The target was oxidized purine nucleoside triphosphate hydrolase from Halobacteria.

Target sequence: MEEATLCHPVVDGELLLIRKQRGVGEGKLVGPGGKVEPGETPAEAARREVREELRVDPTGVEKRGEFGFHFRDGDPDDDSMRVHAFAADGVDGEPVATEEAVPEWHPADDPPYGEMWVDDRIWFPHLLAGETFVGEFVLSDDGESLLRYEVDLGVEF

Starting binder: NEEIKKLVKEIKKFVKKNARTMKQAKKMFDDFREEGKKEIGDKKDFKEFVKELKKAQRRLAMAVKYGMLGEDN

Co-folded model of the target and the binder:
Amino acid sequence: MEEATLCHPVVDGELLLIRKQRGVGEGKLVGPGGKVEPGETPAEAARREVREELRVDPTGVEKRGEFGFHFRDGDPDDDSMRVHAFAADGVDGEPVATEEAVPEWHPADDPPYGEMWVDDRIWFPHLLAGETFVGEFVLSDDGESLLRYEVDLGVEF
Amino acid sequence: NEEIKKLVKEIKKFVKKNARTMKQAKKMFDDFREEGKKEIGDKKDFKEFVKELKKAQRRLAMAVKYGMLGEDN
């Protein structure tokens, strides 16, 4: 099972998100993130991905959650992802747009869920509230429908 | 079946290149499935085609979700 990170900066009541610019995911809003590389901890990967994708240093990085993504008909070894979710309370520097991704600030009290992945509506409120959680999410094969999920709060990491 | 795997690999490449949204990608995979239903006479081969096509669809969705586009497979 592959491991990935997401790190969401929330600064003065605003979310820093990335609007994807090219390819199949064009127009989606996501948090900075990517695969955990060999030899990295998830926290190291989260900080690295923020630096690479937004050209800023995240501050106050804290783990909020850990969840699995699966597909109903998928192979659990090949078609699943374990995700480590972090929040940051600030960034040092100004986010930088690239050809592939444009930074956008959005109100944290009204996240743009319609432009985000379908699971975000379920776990993101807990991250924003400073809660800790674990979850399991099952998606349709096309990734566009959330078929079932479980979330447990109050988890120690 | 090597011919089925090669066909699906080309379909995946086509969808990655031409779809601009996940909904469009889904429609393209659905269209290829329907075309395969007409073109692939052997029932075992068609079952394998559908299985491989679904796998390609899931791998594309995962790649898009976690920013792994541009990586082979």

All structures and outcomes here were computed rather than measured, so every statement about binding is a prediction from a modeled interface.

Our model estimated that Ala61Val boosted binding, making it the incumbent. In the binder's third helix, alanine had reached only the target's Phe71, while valine also met Trp117, Asp142 and Gly143. Binder Met22 and Met62 each gave up some packing, but the branched side chain probably compensated by filling space between the target's aromatic rings.

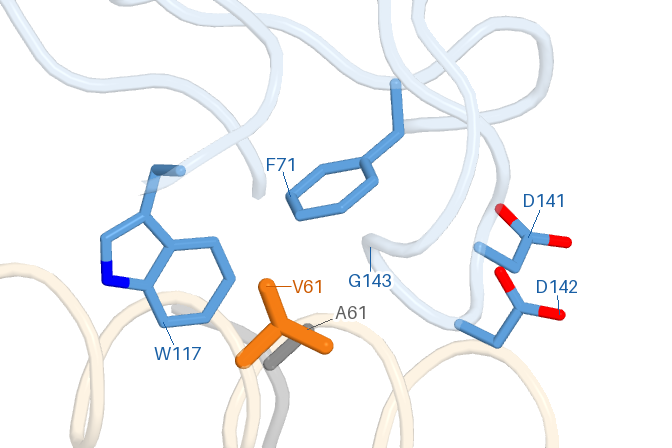
Ala61Val near Phe71, Trp117, Asp142 and Gly143, with the old side chain gray, the new one orange and target residues blue. Here and below, any dashes link polar atoms that lie close in one sampled model; the description keeps to bonds found in a majority of the models.

Round two, Arg58Asn: a worse binder by prediction, so it was dropped. This third-helix arginine had lain against the target's Phe71 and Gly74 and formed salt bridges with Asp79 and Asp141. Asparagine kept Phe71 and hydrogen-bonded to Asp79, but was likely too short and lacked the charge to serve both aspartates. Binder Lys54 picked up Asp141 without making good the loss.

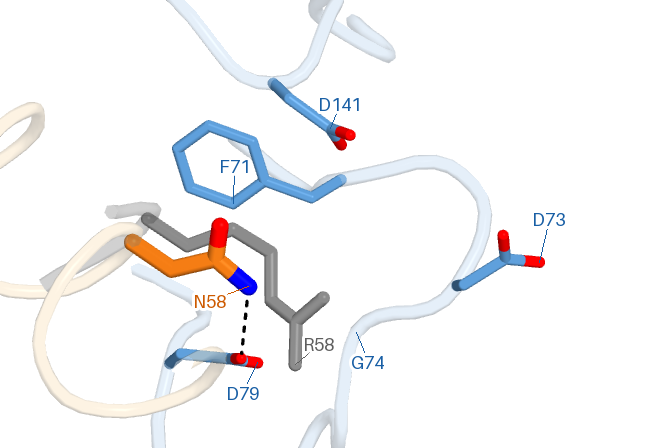
Arg58Asn beside target Phe71, Gly74, Asp79 and Asp141.

Taken alone, Lys23Glu was predicted to bind about as tightly as the incumbent, which stayed. Both side chains, in the binder's second helix, only grazed the target's Glu144, perhaps too loosely for a charge reversal to matter.

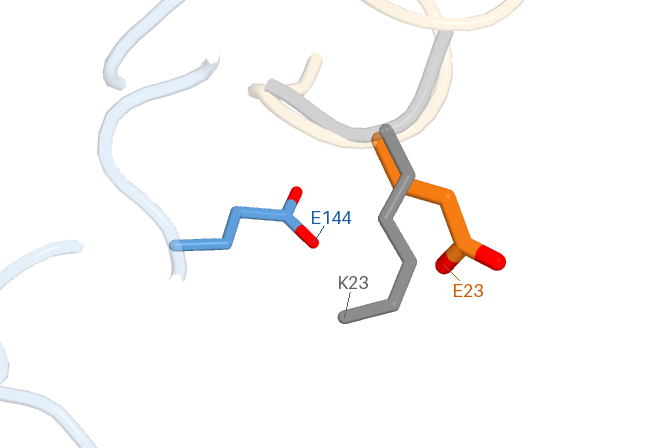
Lys23Glu and target Glu144.

As far as predicted binding went, Arg58Leu was severely detrimental and was discarded. The model could not place this variant reliably, so there were no new contacts to read. Leucine offers neither charge nor hydrogen bonds, which presumably made it a poor neighbor for the target's Asp79 and Asp141.

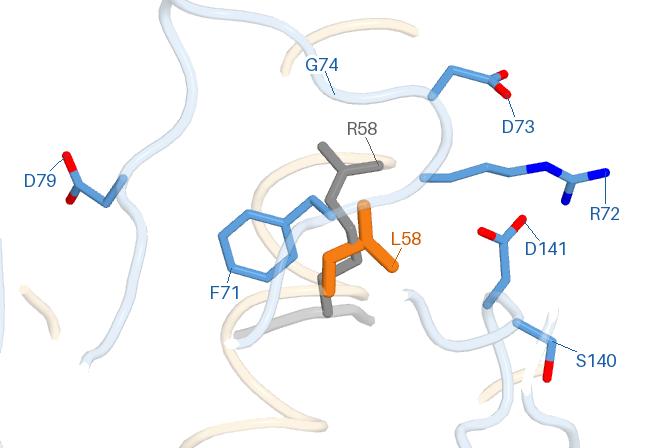
Arg58Leu with target Phe71, Asp79 and Asp141.

Our model estimated that Lys65Asp sharply diminished binding, and the incumbent stood. The third-helix lysine had rested against the target's Phe69 and Trp117 while pairing with Asp119. The variant had no trustworthy pose, but aspartate would plausibly lose the aromatic packing and bring a negative charge toward an acidic patch.

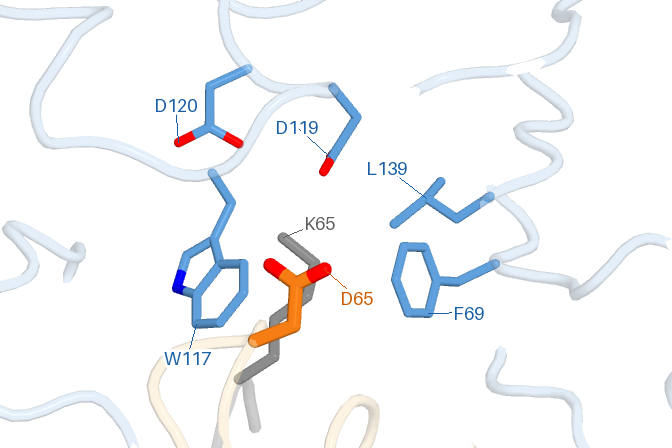
Lys65Asp among target Phe69, Trp117, Asp119 and Asp120.

Next came Met22Tyr: a weaker predicted binder, not kept. In the second helix, methionine had nestled against the target's Val24 and Trp117, with a backbone hydrogen bond to Val24. Tyrosine preserved that bond and the Trp117 contact, lost the Val24 packing, and hydrogen-bonded to the backbone of Asp142. Despite extra contacts elsewhere, a rigid ring may have fitted less comfortably than flexible methionine.

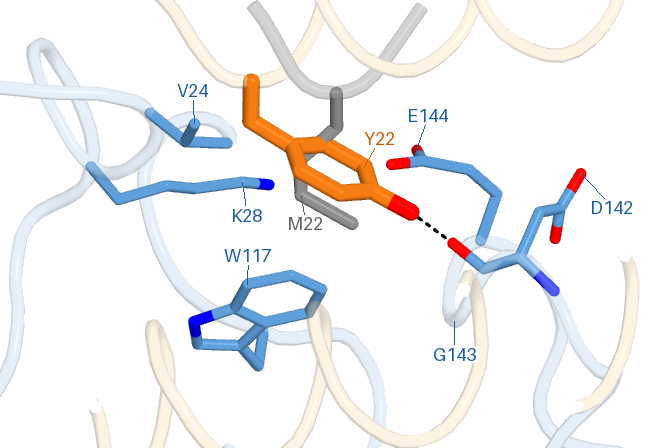
Met22Tyr near target Val24, Trp117 and Asp142.

On its own, Lys55Arg looked in the model to bind about as well as the incumbent and was not adopted. The third-helix lysine's salt bridge to target Asp78 gave way to a glancing approach to Asp78 and Asp79. That particular bridge apparently contributed little.

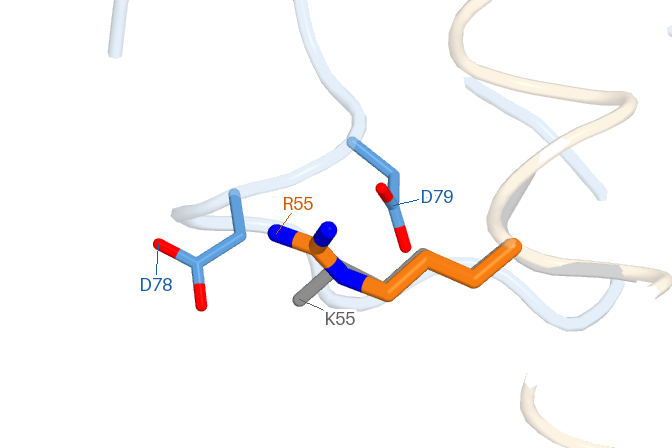
Lys55Arg beside target Asp78 and Asp79.

For computed binding, Gln57Tyr was detrimental, so glutamine stayed. From the third helix it had touched the target's Asp141 and Asp142, whereas tyrosine touched only Asp142. Binder Val61 also lost Asp142 and Gly143, and Met22 lost Trp117. The bulky ring may have disturbed the fit along this target loop, outweighing gains by binder Met62 and Lys65.

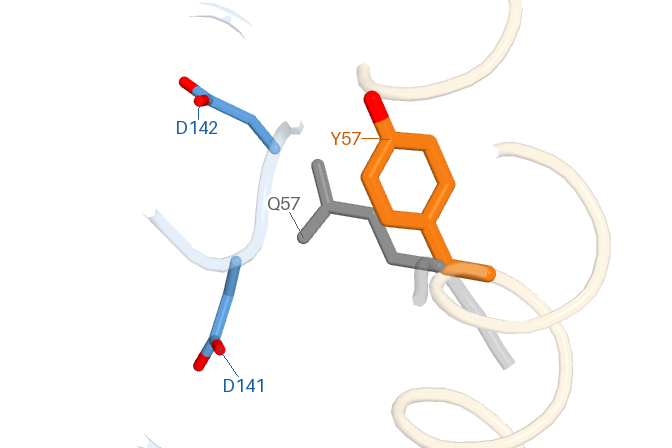
Gln57Tyr next to target Asp141 and Asp142.

The model estimated that Tyr66Phe strengthened binding, and it joined Val61 in the incumbent. Both rings, on the third helix, sat against the target's Ala4, Phe69, Met81 and Val83, so the contacts alone did not explain the gain. These strand residues are nonpolar, and removing the hydroxyl probably avoided the cost of burying a polar group among them.

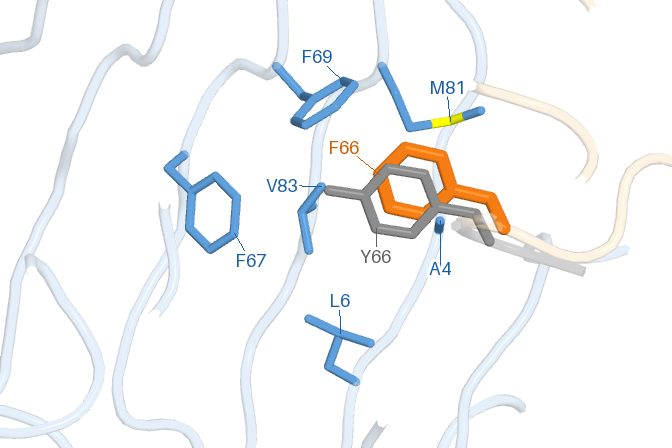
Tyr66Phe with target Ala4, Phe69, Met81 and Val83.

Round ten, Gln24Gly: a better predicted binder, and it was carried forward. Neither residue at this second-helix position touched the target steadily, but the neighbors shifted. Binder Arg20 gained a salt bridge to target Glu26, Thr21 a backbone hydrogen bond to Gly23, and Ala25 a contact with Val24, which Met22 no longer leaned on. Glycine may have let this stretch settle against the target loop.

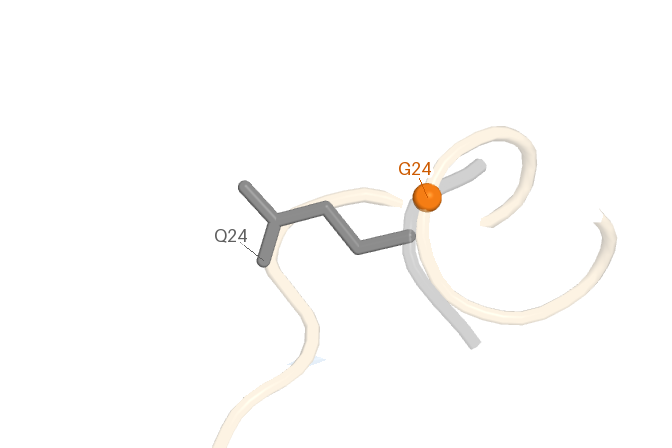
Gln24Gly, with no target residue close enough to draw.

By itself, Arg33His was expected to bind much like the incumbent and was left out. This second-helix site had no steady target contact before or after. Binder Lys65 lost a salt bridge to target Asp120, at no evident cost.

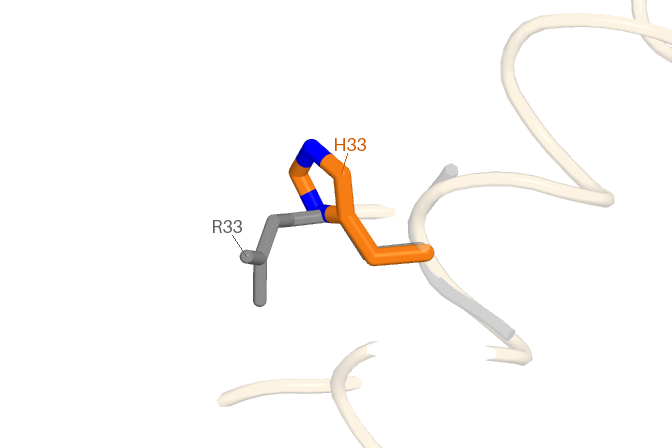
Arg33His, with no target residue near enough to show.

In terms of modeled binding, Phe66Leu was strongly detrimental and was rejected. Leucine still reached the target's Ala4 and Met81 but lost Phe69 and Val83, and binder Thr21 lost its bond to Gly23. Being hydrophobic was apparently not enough here, since covering the patch seemed to take the breadth of an aromatic ring.

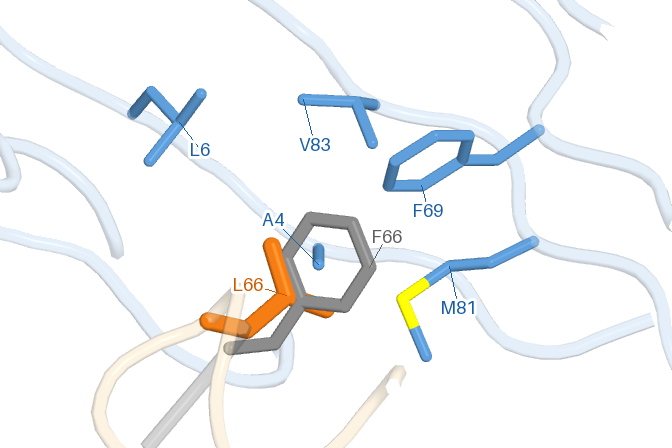
Phe66Leu with target Ala4, Phe69, Met81 and Val83.

Our model estimated that Met22His reduced binding, so methionine remained. Histidine kept the backbone bond to target Val24 and the Trp117 contact, adding hydrogen bonds to Glu144 and the Asp142 backbone. Binder Lys26 and Lys54 gained contacts too, so nothing obvious accounted for the decline. As with tyrosine, a ring with a polar group may have suited the spot beside Trp117 less than methionine did.

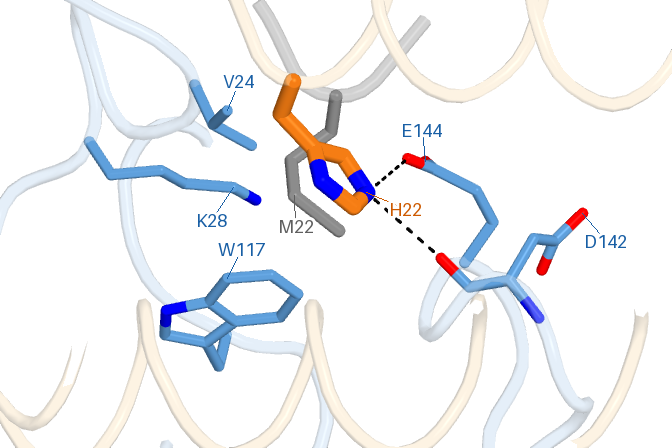
Met22His near target Val24, Trp117, Asp142 and Glu144.

Then Arg58Tyr: a poorer binder in the prediction, and set aside. Tyrosine touched all of arginine's target partners plus Asp73, and hydrogen-bonded to Asp141, but could not reproduce the salt bridges. Binder Lys54 gained bridges to Asp73 and Asp141, while Met22, Lys55 and Gln57 lost contacts. Together with asparagine and leucine, this suggested that position 58 needed positive charge as well as reach.

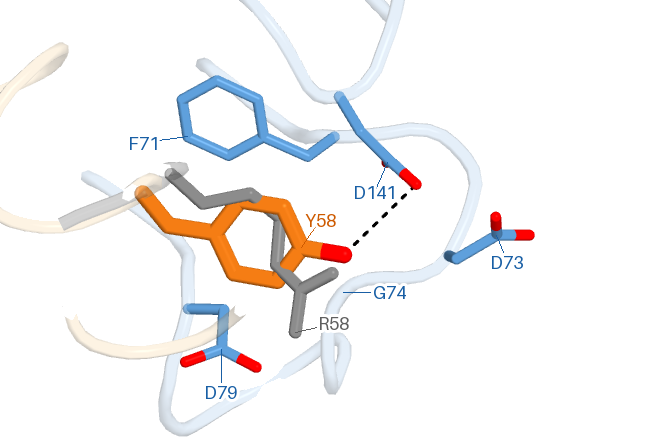
Arg58Tyr among target Phe71, Asp73, Gly74, Asp79 and Asp141.

Taken alone, Glu71Gln was predicted to bind about as tightly as the incumbent, which was retained. Neither residue in the binder's tail made steady target contact. A salt bridge appeared between binder Lys23 and target Glu144 without a discernible benefit.

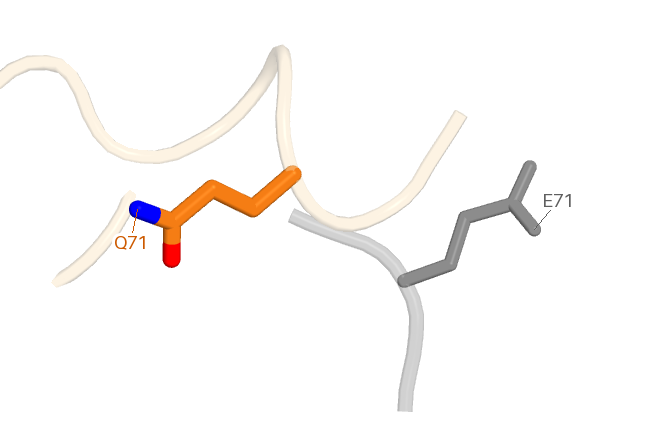
Glu71Gln, with the old binder laid onto the new pose and no target residue close enough to draw.

As far as predicted binding went, Met62Ile was neutral and was not taken up. The third-helix methionine had spread across the target's Phe69, Phe71, Asp79, Ser80 and Met81. Isoleucine gave up Phe69 and Ser80, so its remaining nonpolar contact with Phe71 and Met81 seemed sufficient.

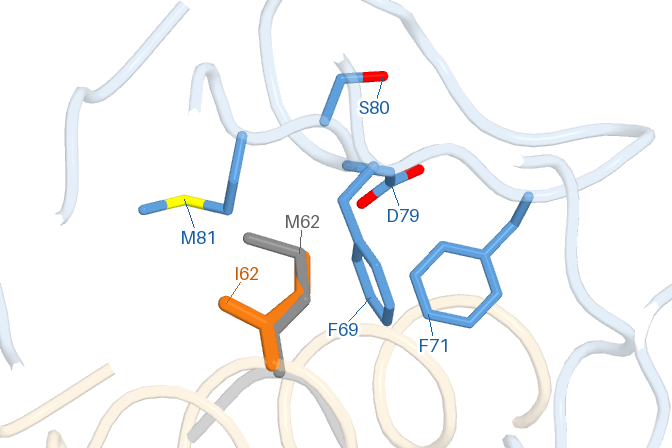
Met62Ile with target Phe69, Phe71, Asp79, Ser80 and Met81.

The model estimated that Val61Phe greatly weakened binding, and valine stayed. Phenylalanine held only the target's Asp142, losing Phe71, Trp117 and Gly143. The space that alanine seemed to underfill was probably too small for a ring.

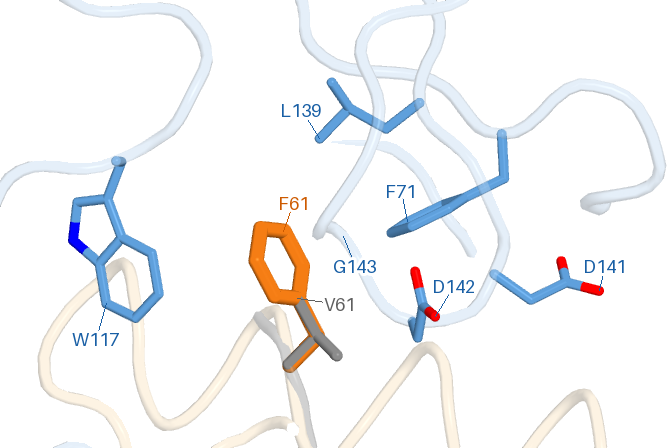
Val61Phe near target Phe71, Trp117, Asp142 and Gly143.

Round eighteen, Glu35Lys: essentially no change in predicted binding, and the incumbent stood. Neither side chain at this second-helix site engaged the target steadily, which probably explained why reversing the charge did so little.

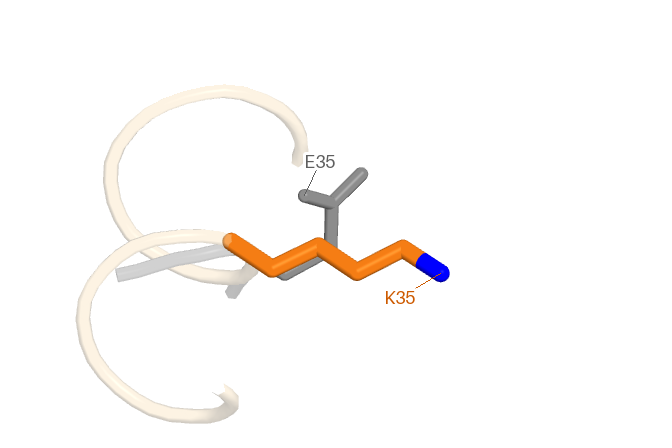
Glu35Lys, with no target residue within drawing range.

The best design overall was Gln24Gly/Ala61Val/Tyr66Phe, which was predicted to bind far better than the start and had a confidently modeled interface.

Final binder: NEEIKKLVKEIKKFVKKNARTMKGAKKMFDDFREEGKKEIGDKKDFKEFVKELKKAQRRLVMAVKFGMLGEDN

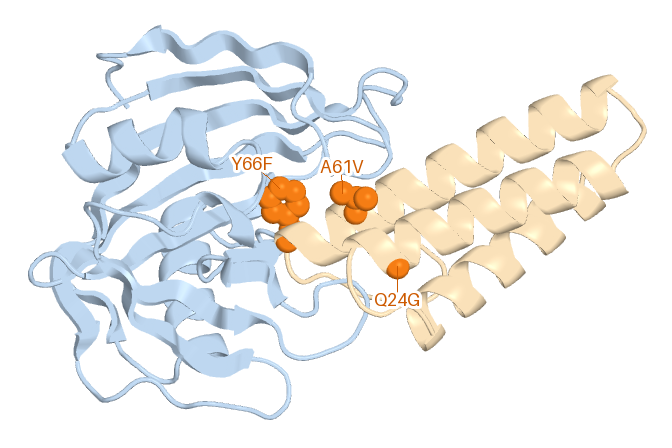
The final complex, with the target pale blue, the binder pale orange and the side chains that differ from the start as orange spheres.

The predictions favored a binder whose third helix combined snug nonpolar packing with well-placed positive charge. Position 61 did best with compact valine between the target's Phe71 and Trp117, and position 66 with phenylalanine over Ala4, Phe69, Met81 and Val83. Position 62 accepted methionine or isoleucine. Arg58, paired with target Asp79 and Asp141, and Lys65, paired with Asp119, appeared to be the charges worth protecting. Gln57 suited the edge of the Asp141 loop, while Met22 beside Trp117 and glycine at 24 suited the binder segment running along the target's Gly23 to Glu26.

The predictions argued against neutral residues at 58, an acid at 65, the rings tried at 22, 57 and 61, and either a hydroxyl or a smaller aliphatic side chain at 66. The substitutions at 23, 33, 35, 55 and 71 made little difference, and added hydrogen bonds or peripheral salt bridges were no guarantee of better predicted binding.